# Designing a minibinder for a Bacteroidota VapC45 PIN-like domain-containing protein

Target sequence: MKIFTDENIPPHLAIGFNILQAPESKKTGIPIEVIHWPEYSTYSEKDEEWMPKVAALKSCMITQDYQIAKRKHEIEIFRKCGLGIFFIKGKNKKLQLTIWEMVEVLAKVWPELTNIAVNEKKPFGYEILYNGKIRKVTL

Starting binder: MTHEERVRRMDEIMLRYMEIMTRLQAVIRRTKDPEEKAALIRDKRAHMEAFGVILITSEGNVELAERLVREAEAYLERAEARQ

This is the structural model for those sequences.
């Protein structure tokens, strides 16, 4: 299985978490790769284009773009293709996390995030909150 | 160092590193020799992997992160000089 990071997330985060995940995947025998989506696809793509591709790979996306959850067209694609999404929430409606804050939050939720990625039936949506909690979202 | 100062310092380092990697990617795109291009891709990947390990394992070790940024910057300068 693959866990992709959105183009708006620094590619270094995908590489760092992929390196740290590899021993756990070897121990459990469940392969999980963490990949920056633009490096995998070689394109910058609209939501309606990448979502079916990620879903066809039976994979998940980590994104900061919560607007996906508010757009009827994208929600319909999400449901139709059976996608799993994790949304990194900002500090509030106006403030996004800084890069290092994102690293810290992802590190806190990482075991639960990977458990959801492997075991939850698609489609699913989860919020990753600034306080380090992860919460299911109905899309 | 306080947590807030560590966050600020690591954010600055991350932004510098991302700029370096963006410029290195531009060198890769304009490199025509396939063997040289492949070497640049492998080296860029190695720098990103080393830096990624620091992000996750160092708990915000500013000194180590700054060292890896300087190493990547020196590599970029050499790669650009060959253009």
């Amino acid at each position: 299985m693959k866990i992709f990071t959105d183009e708006n997330i620094p590619p270094h985060l995908a590489i760092g978490f992929n390196i740290l995940q590899a021993p756990e995947s070897k121990k459990t025998g469940i392969p999980i790769e963490v990949i920056h989506w633009p490096e995998y696809s070689t394109y910058s793509e609209k939501d309606e284009e990448w979502m079916p591709k990620v879903a066809a790979l039976k994979s998940c996306m980590i994104t900061q773009d919560y607007q996906i959850a508010k757009r009827k067209h994208e929600i319909e694609i999400f449901r139709k293709c059976g996608l799993g999404i994790f949304f990194i929430k900002g500090k509030n409606k106006k403030l996004q996390l800084t890069i290092w804050e994102m690293v810290e939050v992802l590190a806190k939720v990482w075991p639960e995030l990977t458990n959801i990625a492997v075991n939850e039936k698609k489609p699913f949506g989860y919020e990753i909150l600034y306080n380090g909690k992860i919460r299911k979202v109905t899309l | 160092m306080t947590h807030e100062e560590r966050v600020r310092r690591m954010d600055e380092i991350m932004l510098r590193y991302m700029e370096i990697m963006t410029r290195l990617q531009a060198v890769i795109r304009r490199t025509k020799d396939p063997e040289e291009k492949a070497a640049l891709i492998r080296d860029k990947r190695a720098h990103m992997e080393a830096f990624g390990v620091i992000l996750i394992t160092s708990e915000g070790n500013v000194e180590l992160a700054e060292r890896l940024v300087r190493e990547a910057e020196a590599y970029l300068e050499r790669a650009e000089a060959r253009q």

All structures and binding outcomes here are computed predictions, not measurements.

## Around the target's W100 and I99

The first design is M10->L + G60->A. In the starting binder, which is the initial reference, M10 on helix 1 rests against target W100, and G60 in a loop grazes the same residue. Following these substitutions, the complex is predicted to be less stable. The binder has no reliable placement, so new contacts cannot be read. Branching at 10 or a loss of glycine's flexibility at 60 could be responsible.

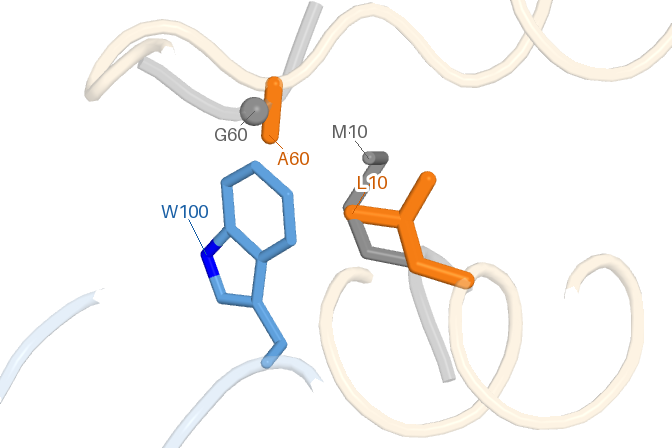
M10->L + G60->A beside target W100, with old side chains in gray, new ones in orange and target residues in blue. Only one of the repeated predictions is pictured each time, with dashes for its possible hydrogen bonds; a bond that most other predictions lack is treated as absent in the text.

Next comes D11->K + G52->A. Binder D11 contacts and hydrogen-bonds to target T98 and also bonds to the backbone of I99 and W100, while G52 on helix 2 lies lightly against target H12 and G16. Predicted engagement is reduced relative to the reference, and the pose is uncertain. Lysine cannot accept hydrogen bonds as aspartate does, though the added methyl at 52 may also interfere.

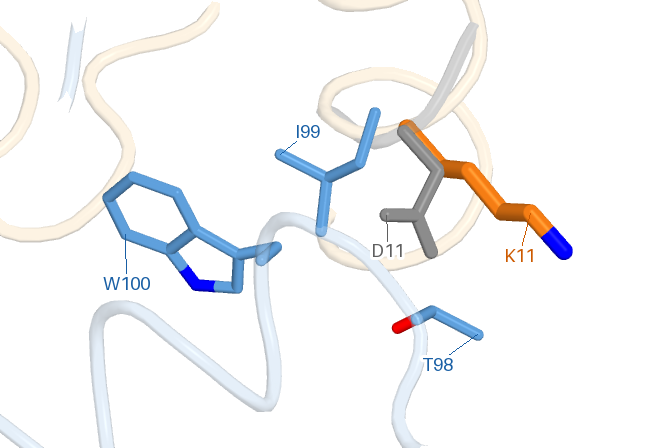
D11->K overlaid on the reference pose, with target T98, I99 and W100.

L15->F + E59->Q changes a helix 1 leucine that touches target I99 and a loop glutamate at the fringe of target W100. The modeled complex suggests much tighter binding, and this design becomes the reference. Both new residues keep the same partners. Elsewhere, binder M14 gains target W100 and V103 and binder R45 gains target I15, while binder Y17 and L55 lose target H12. The larger ring may cover I99 better and shift neighboring contacts, but its effect cannot be separated from removing the charge at 59.

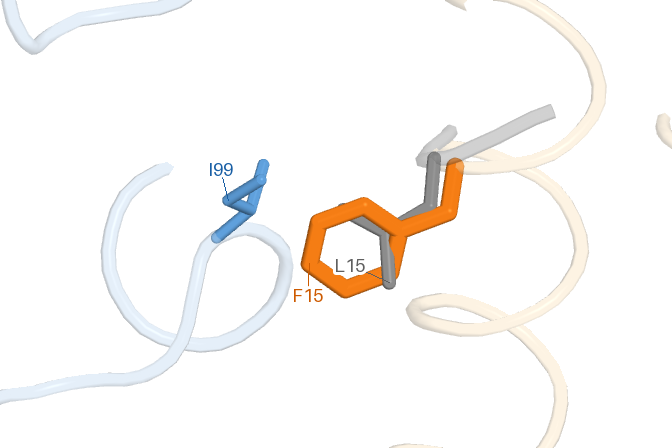
L15->F beside target I99.

## Helix 2 and the target surface from P11 to L20

E49->K + I56->N alters two helix 2 residues: E49 lies against target I15 and I19, and I56 against target G16, F17 and L20. The pair is predicted to weaken binding greatly, and no dependable pose emerges. A polar asparagine probably suits that nonpolar patch poorly, although the charge reversal at 49 could contribute.

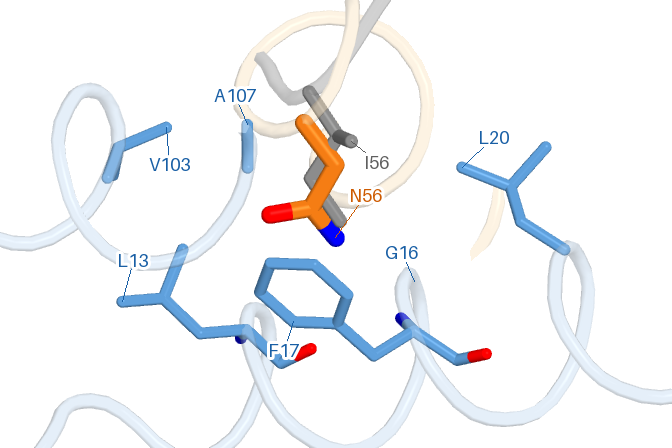
I56->N overlaid on the reference pose, among target residues including G16, F17 and L20.

T57->A shortens a helix 2 residue that touches target L20. With this substitution, the complex is predicted to be more stable, and it is carried into the reference. Alanine keeps the L20 contact. The contacts do not explain the gain, but alanine favors a helix more than threonine does and places no hydroxyl near the leucine.

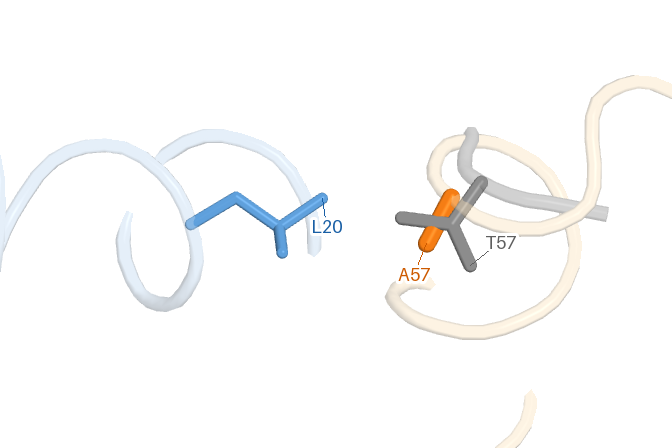
T57->A beside target L20.

M48->L replaces a helix 2 methionine that spans target P11, H12 and I15. Modeled engagement falls below that of the reference. Leucine retains only I15, which suggests that methionine's longer, unbranched chain is needed to reach the other two.

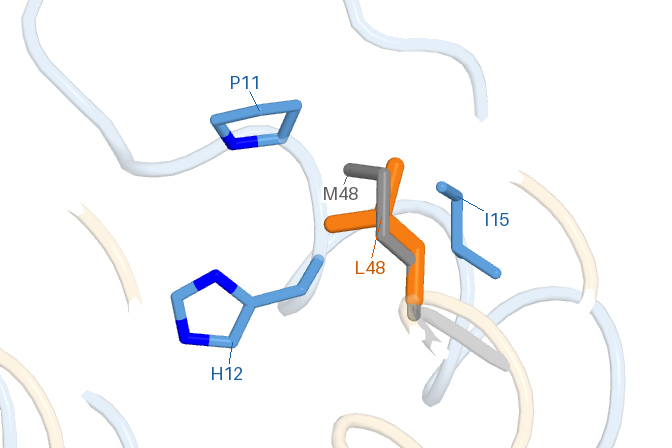
M48->L with target P11, H12 and I15.

In L55->Q + I56->V, the binder's leucine starts out against target W100, and its isoleucine against target G16, F17 and L20. The prediction points to much looser binding, with no trustworthy placement. One substitution adds polarity and the other removes a carbon, so both plausibly erode the hydrophobic contact. Their shares are unknown.

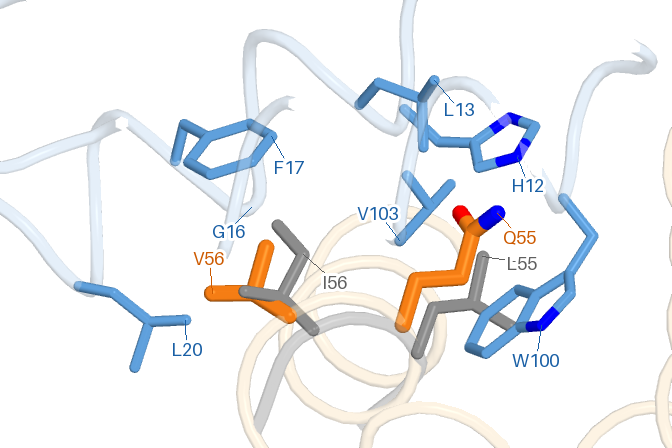
L55->Q + I56->V overlaid on the reference pose, near target G16, F17, L20 and W100.

F51->W + L55->E changes the helix 2 phenylalanine that touches target H12, along with the leucine on target W100. These substitutions are expected to weaken binding sharply, and the pose is unresolved. Glutamate, like glutamine before it, may be too polar for position 55, while the larger ring at 51 may crowd the interface.

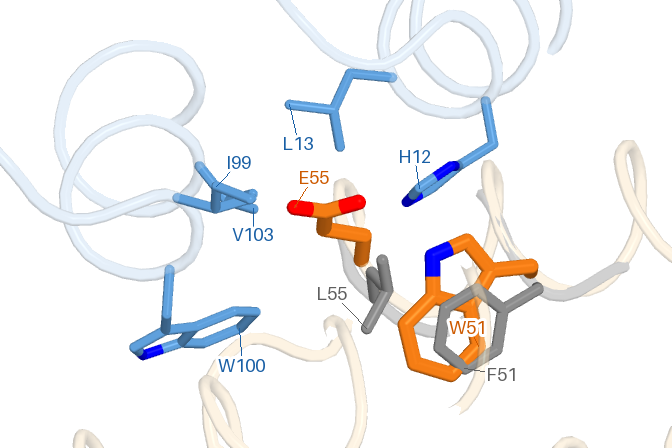
F51->W + L55->E overlaid on the reference pose, near target H12 and W100.

## Contacts with the target's E104, W100 and H12

H3->S + F51->L shrinks two binder side chains. H3, early in helix 1, touches and hydrogen-bonds to target E104, and F51 meets target H12. Following the change, the computed complex is far less stable and has no well-defined arrangement. Serine may be too short to reach E104, and leucine lacks a flat face for H12. Either loss could matter.

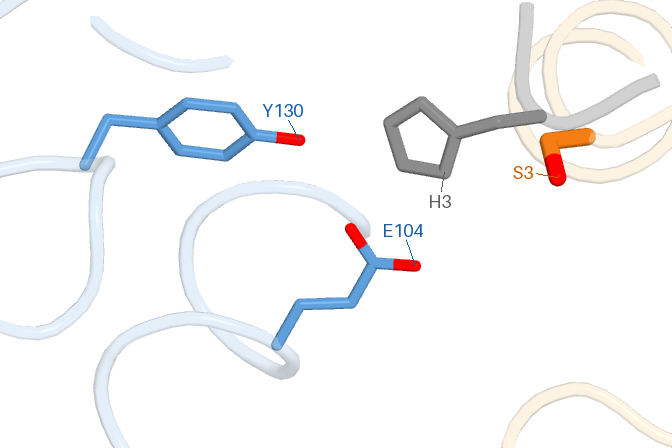
H3->S with target E104 and Y130.

V7->D substitutes a helix 1 valine that sits against target W100 and E101. Predicted engagement is greatly reduced. The aspartate still touches W100 and even hydrogen-bonds to it, but it brings a negative charge close to target E104. Binder H3 loses its bond to E104, and binder M14 loses target W100 and V103. Repulsion and lost nonpolar contact probably outweigh the new hydrogen bond.

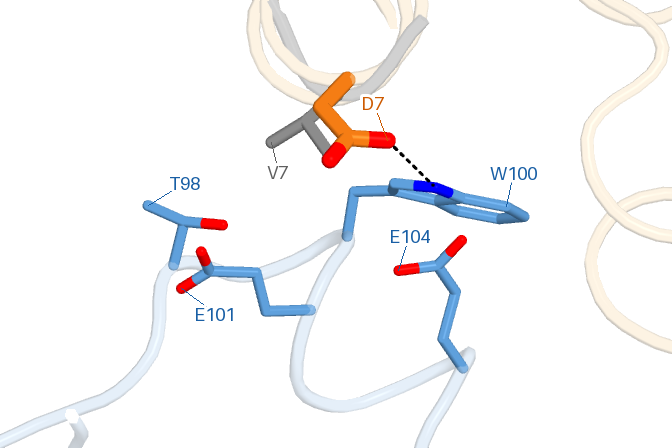
V7->D with target T98, W100, E101 and E104.

F51->A + A57->G trims the binder residues that touch target H12 and L20, respectively. Modeling suggests that binding loosens greatly, and the binder cannot be placed with confidence. Alanine gives up the aromatic ring, while glycine removes a methyl contact and tends to destabilize helices. Every design that changes F51 fares badly, but each includes a second substitution.

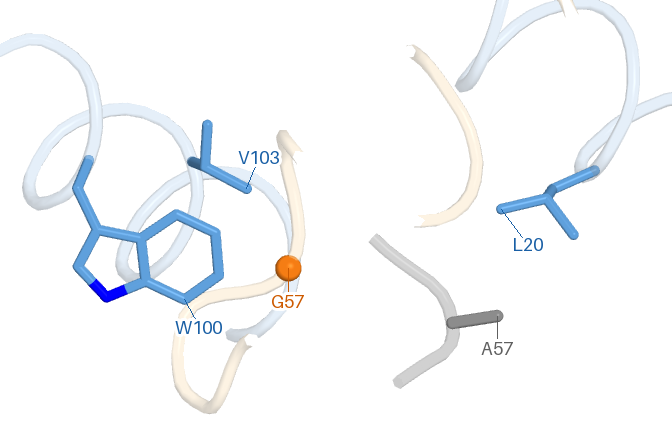
A57->G overlaid on the reference pose, with target L20, W100 and V103.

## The target's I15 and E39, and its W100 patch

R45->Y replaces a helix 2 arginine that, in the reference, lies along target I15 and forms a salt bridge with target E39. The substitution is predicted to weaken binding. Tyrosine keeps I15 but loses the salt bridge, and binder M14 loses target V103. Arginine seems to suit this spot because it offers both a nonpolar stem and a charged tip.

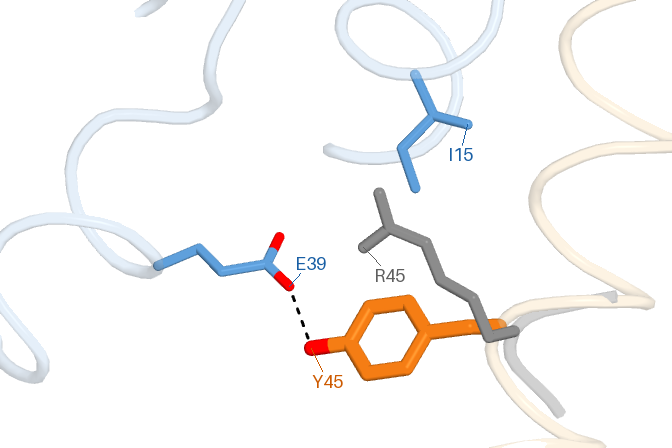
R45->Y with target I15 and E39.

V7->I adds one carbon to the binder residue against target W100 and E101. The resulting complex is predicted to be about as stable as the reference, which keeps its valine. Isoleucine touches the same two residues. Together with the aspartate result, this suggests that nonpolar character matters more here than a small difference in size.

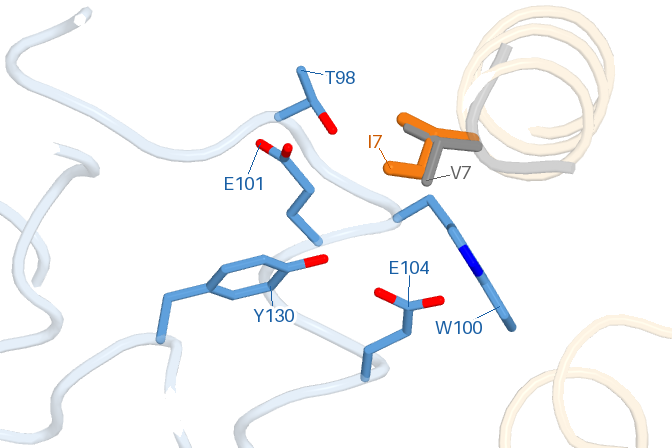
V7->I among target residues including W100, E101 and E104.

## Helix 2 along the target's G16, I15 and L20

R45->Y + G52->E changes the arginine that contacts target I15 and E39, plus the glycine that skims target H12 and G16. Computed engagement is far below that of the reference, with no reliable pose. Since R45->Y alone costs less and preserves a pose, G52->E appears to add to the damage. The helix probably passes too close to the target here to fit a glutamate.

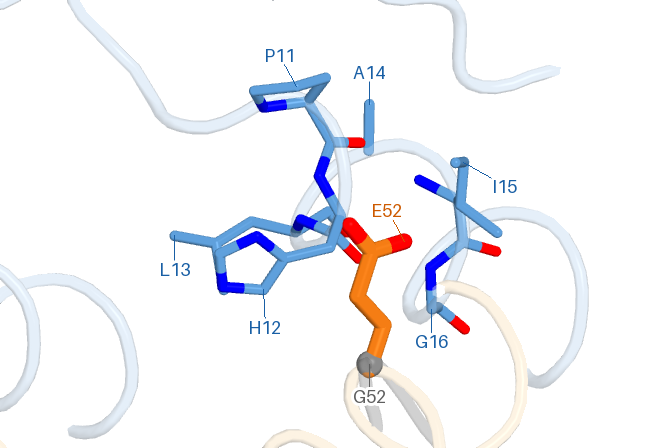
G52->E overlaid on the reference pose, beside the target segment from P11 to G16.

A57->L enlarges the binder residue touching target L20. The modeled complex suggests looser binding than in the reference. Leucine still touches L20 but gains no other partner. Alanine now outperforms both threonine and leucine, so a small side chain may simply fit best.

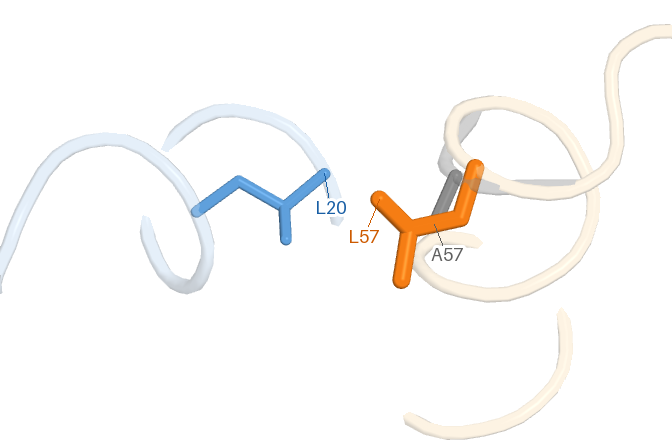
A57->L beside target L20.

R45->F + A57->M again replaces the arginine at target I15 and E39 and the alanine at target L20. The combination is predicted to weaken binding greatly. The I15 and L20 contacts persist, but the salt bridge disappears and binder M14 loses target V103. The costs of an uncharged ring at 45 and extra bulk at 57 may add up, although neither substitution is tested alone.

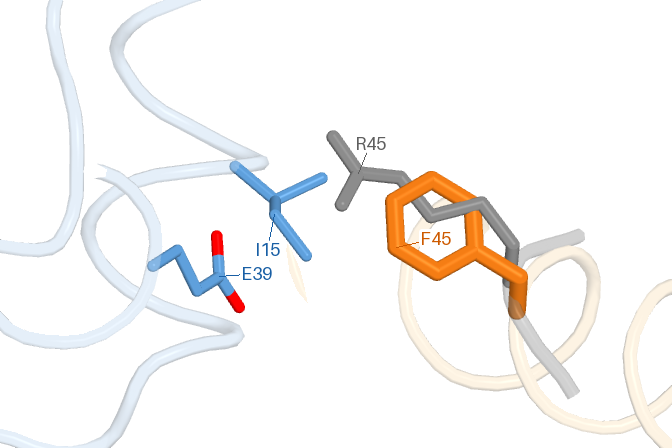
R45->F with target I15 and E39.

## Helix 1 along the target's H12 and T98 to W100

Y17->H changes a helix 1 tyrosine that has no consistent target contact in the reference. Following this substitution, the complex is predicted to be more stable, and the design becomes the reference. The histidine hydrogen-bonds to target H12. Binder M14 gains target P10 while losing W100 and V103, and binder M18 loses target H12. The shorter ring probably puts a polar atom where H12 can use it, offsetting those losses.

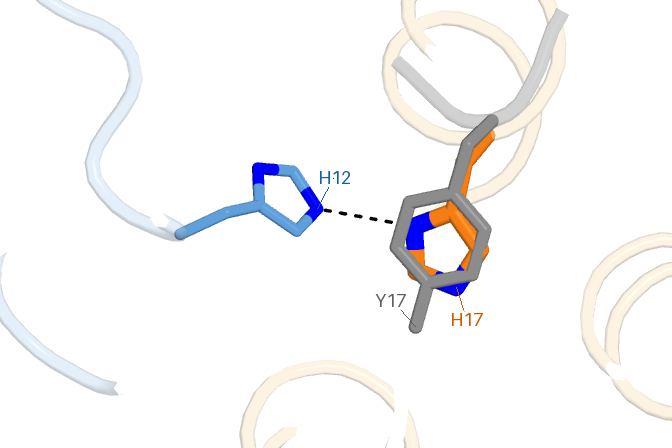
Y17->H beside target H12.

M10->L, now on its own, replaces the binder methionine against target W100. Predicted engagement is reduced relative to the reference. Leucine still touches W100, so the contacts do not explain the decline. Flexible methionine may conform better to the indole ring.

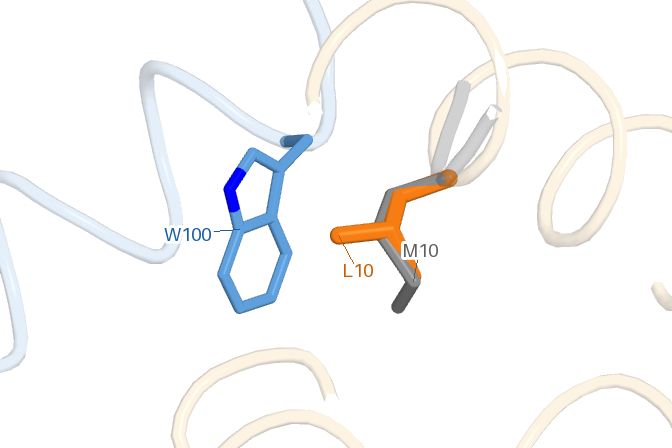
M10->L beside target W100.

D11->Y replaces the binder aspartate that hydrogen-bonds to target T98 and to the backbone of I99 and W100. The prediction indicates much looser binding and offers no dependable pose. A bulky tyrosine is unlikely to reproduce the bonds of a compact carboxylate, which fits the earlier result with lysine and supports D11 as an anchor.

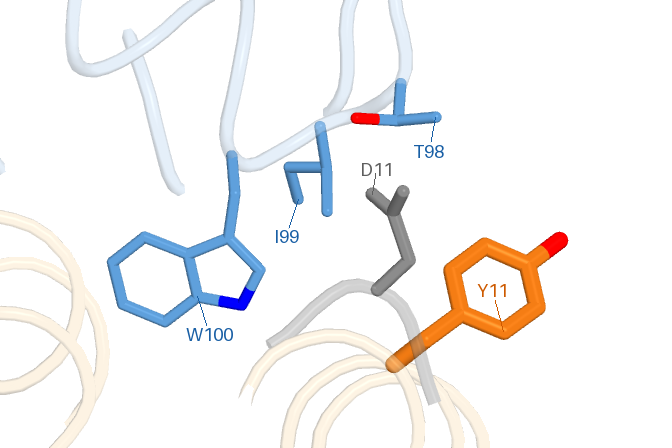
D11->Y with target T98, I99 and W100.

## What the predictions favor

The best design carries L15->F + Y17->H + T57->A + E59->Q. It has a confidently modeled interface and is predicted to bind far better than the starting binder.

Final binder: MTHEERVRRMDEIMFRHMEIMTRLQAVIRRTKDPEEKAALIRDKRAHMEAFGVILIASQGNVELAERLVREAEAYLERAEARQ

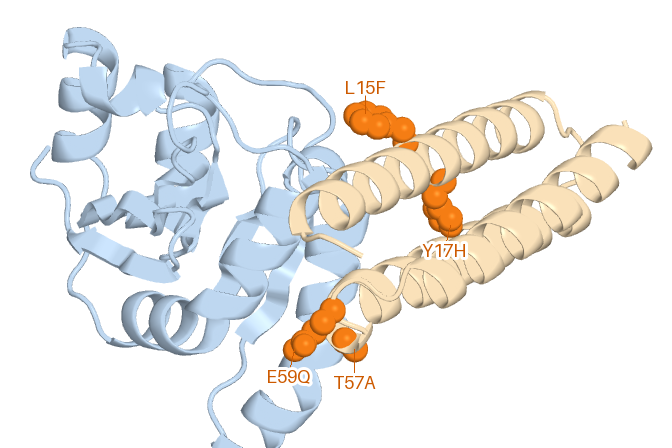
The final complex, with the target in pale blue, the binder in pale orange and side chains that differ from the start as orange spheres.

On binder helix 1, the predictions favor aspartate at 11 for the target's T98 to W100 segment, with methionine at 10 and valine or isoleucine at 7 against target W100. Histidine at 17 supplies a hydrogen bond to target H12, and H3 bonds to target E104 and Y130 in the final model. F15 covers target I99, although its benefit is seen only together with Q59.

On helix 2, they favor arginine at 45 for target I15 and E39, methionine at 48 for target P11, H12 and I15, and alanine at 57 beside target L20. Evidence from paired substitutions also supports keeping F51 against target H12, a minimal glycine at 52, hydrophobic L55 on target W100, and hydrophobic I56 on target G16, F17 and L20.

The predictions disfavor a negative charge at binder position 7, near target E104, and any loss of the D11 hydrogen bonds or the R45 salt bridge. Leucine in place of the methionine at 10 or 48 and added bulk at 52 or 57 are also best avoided, as, less certainly, are polar side chains at 55 or 56.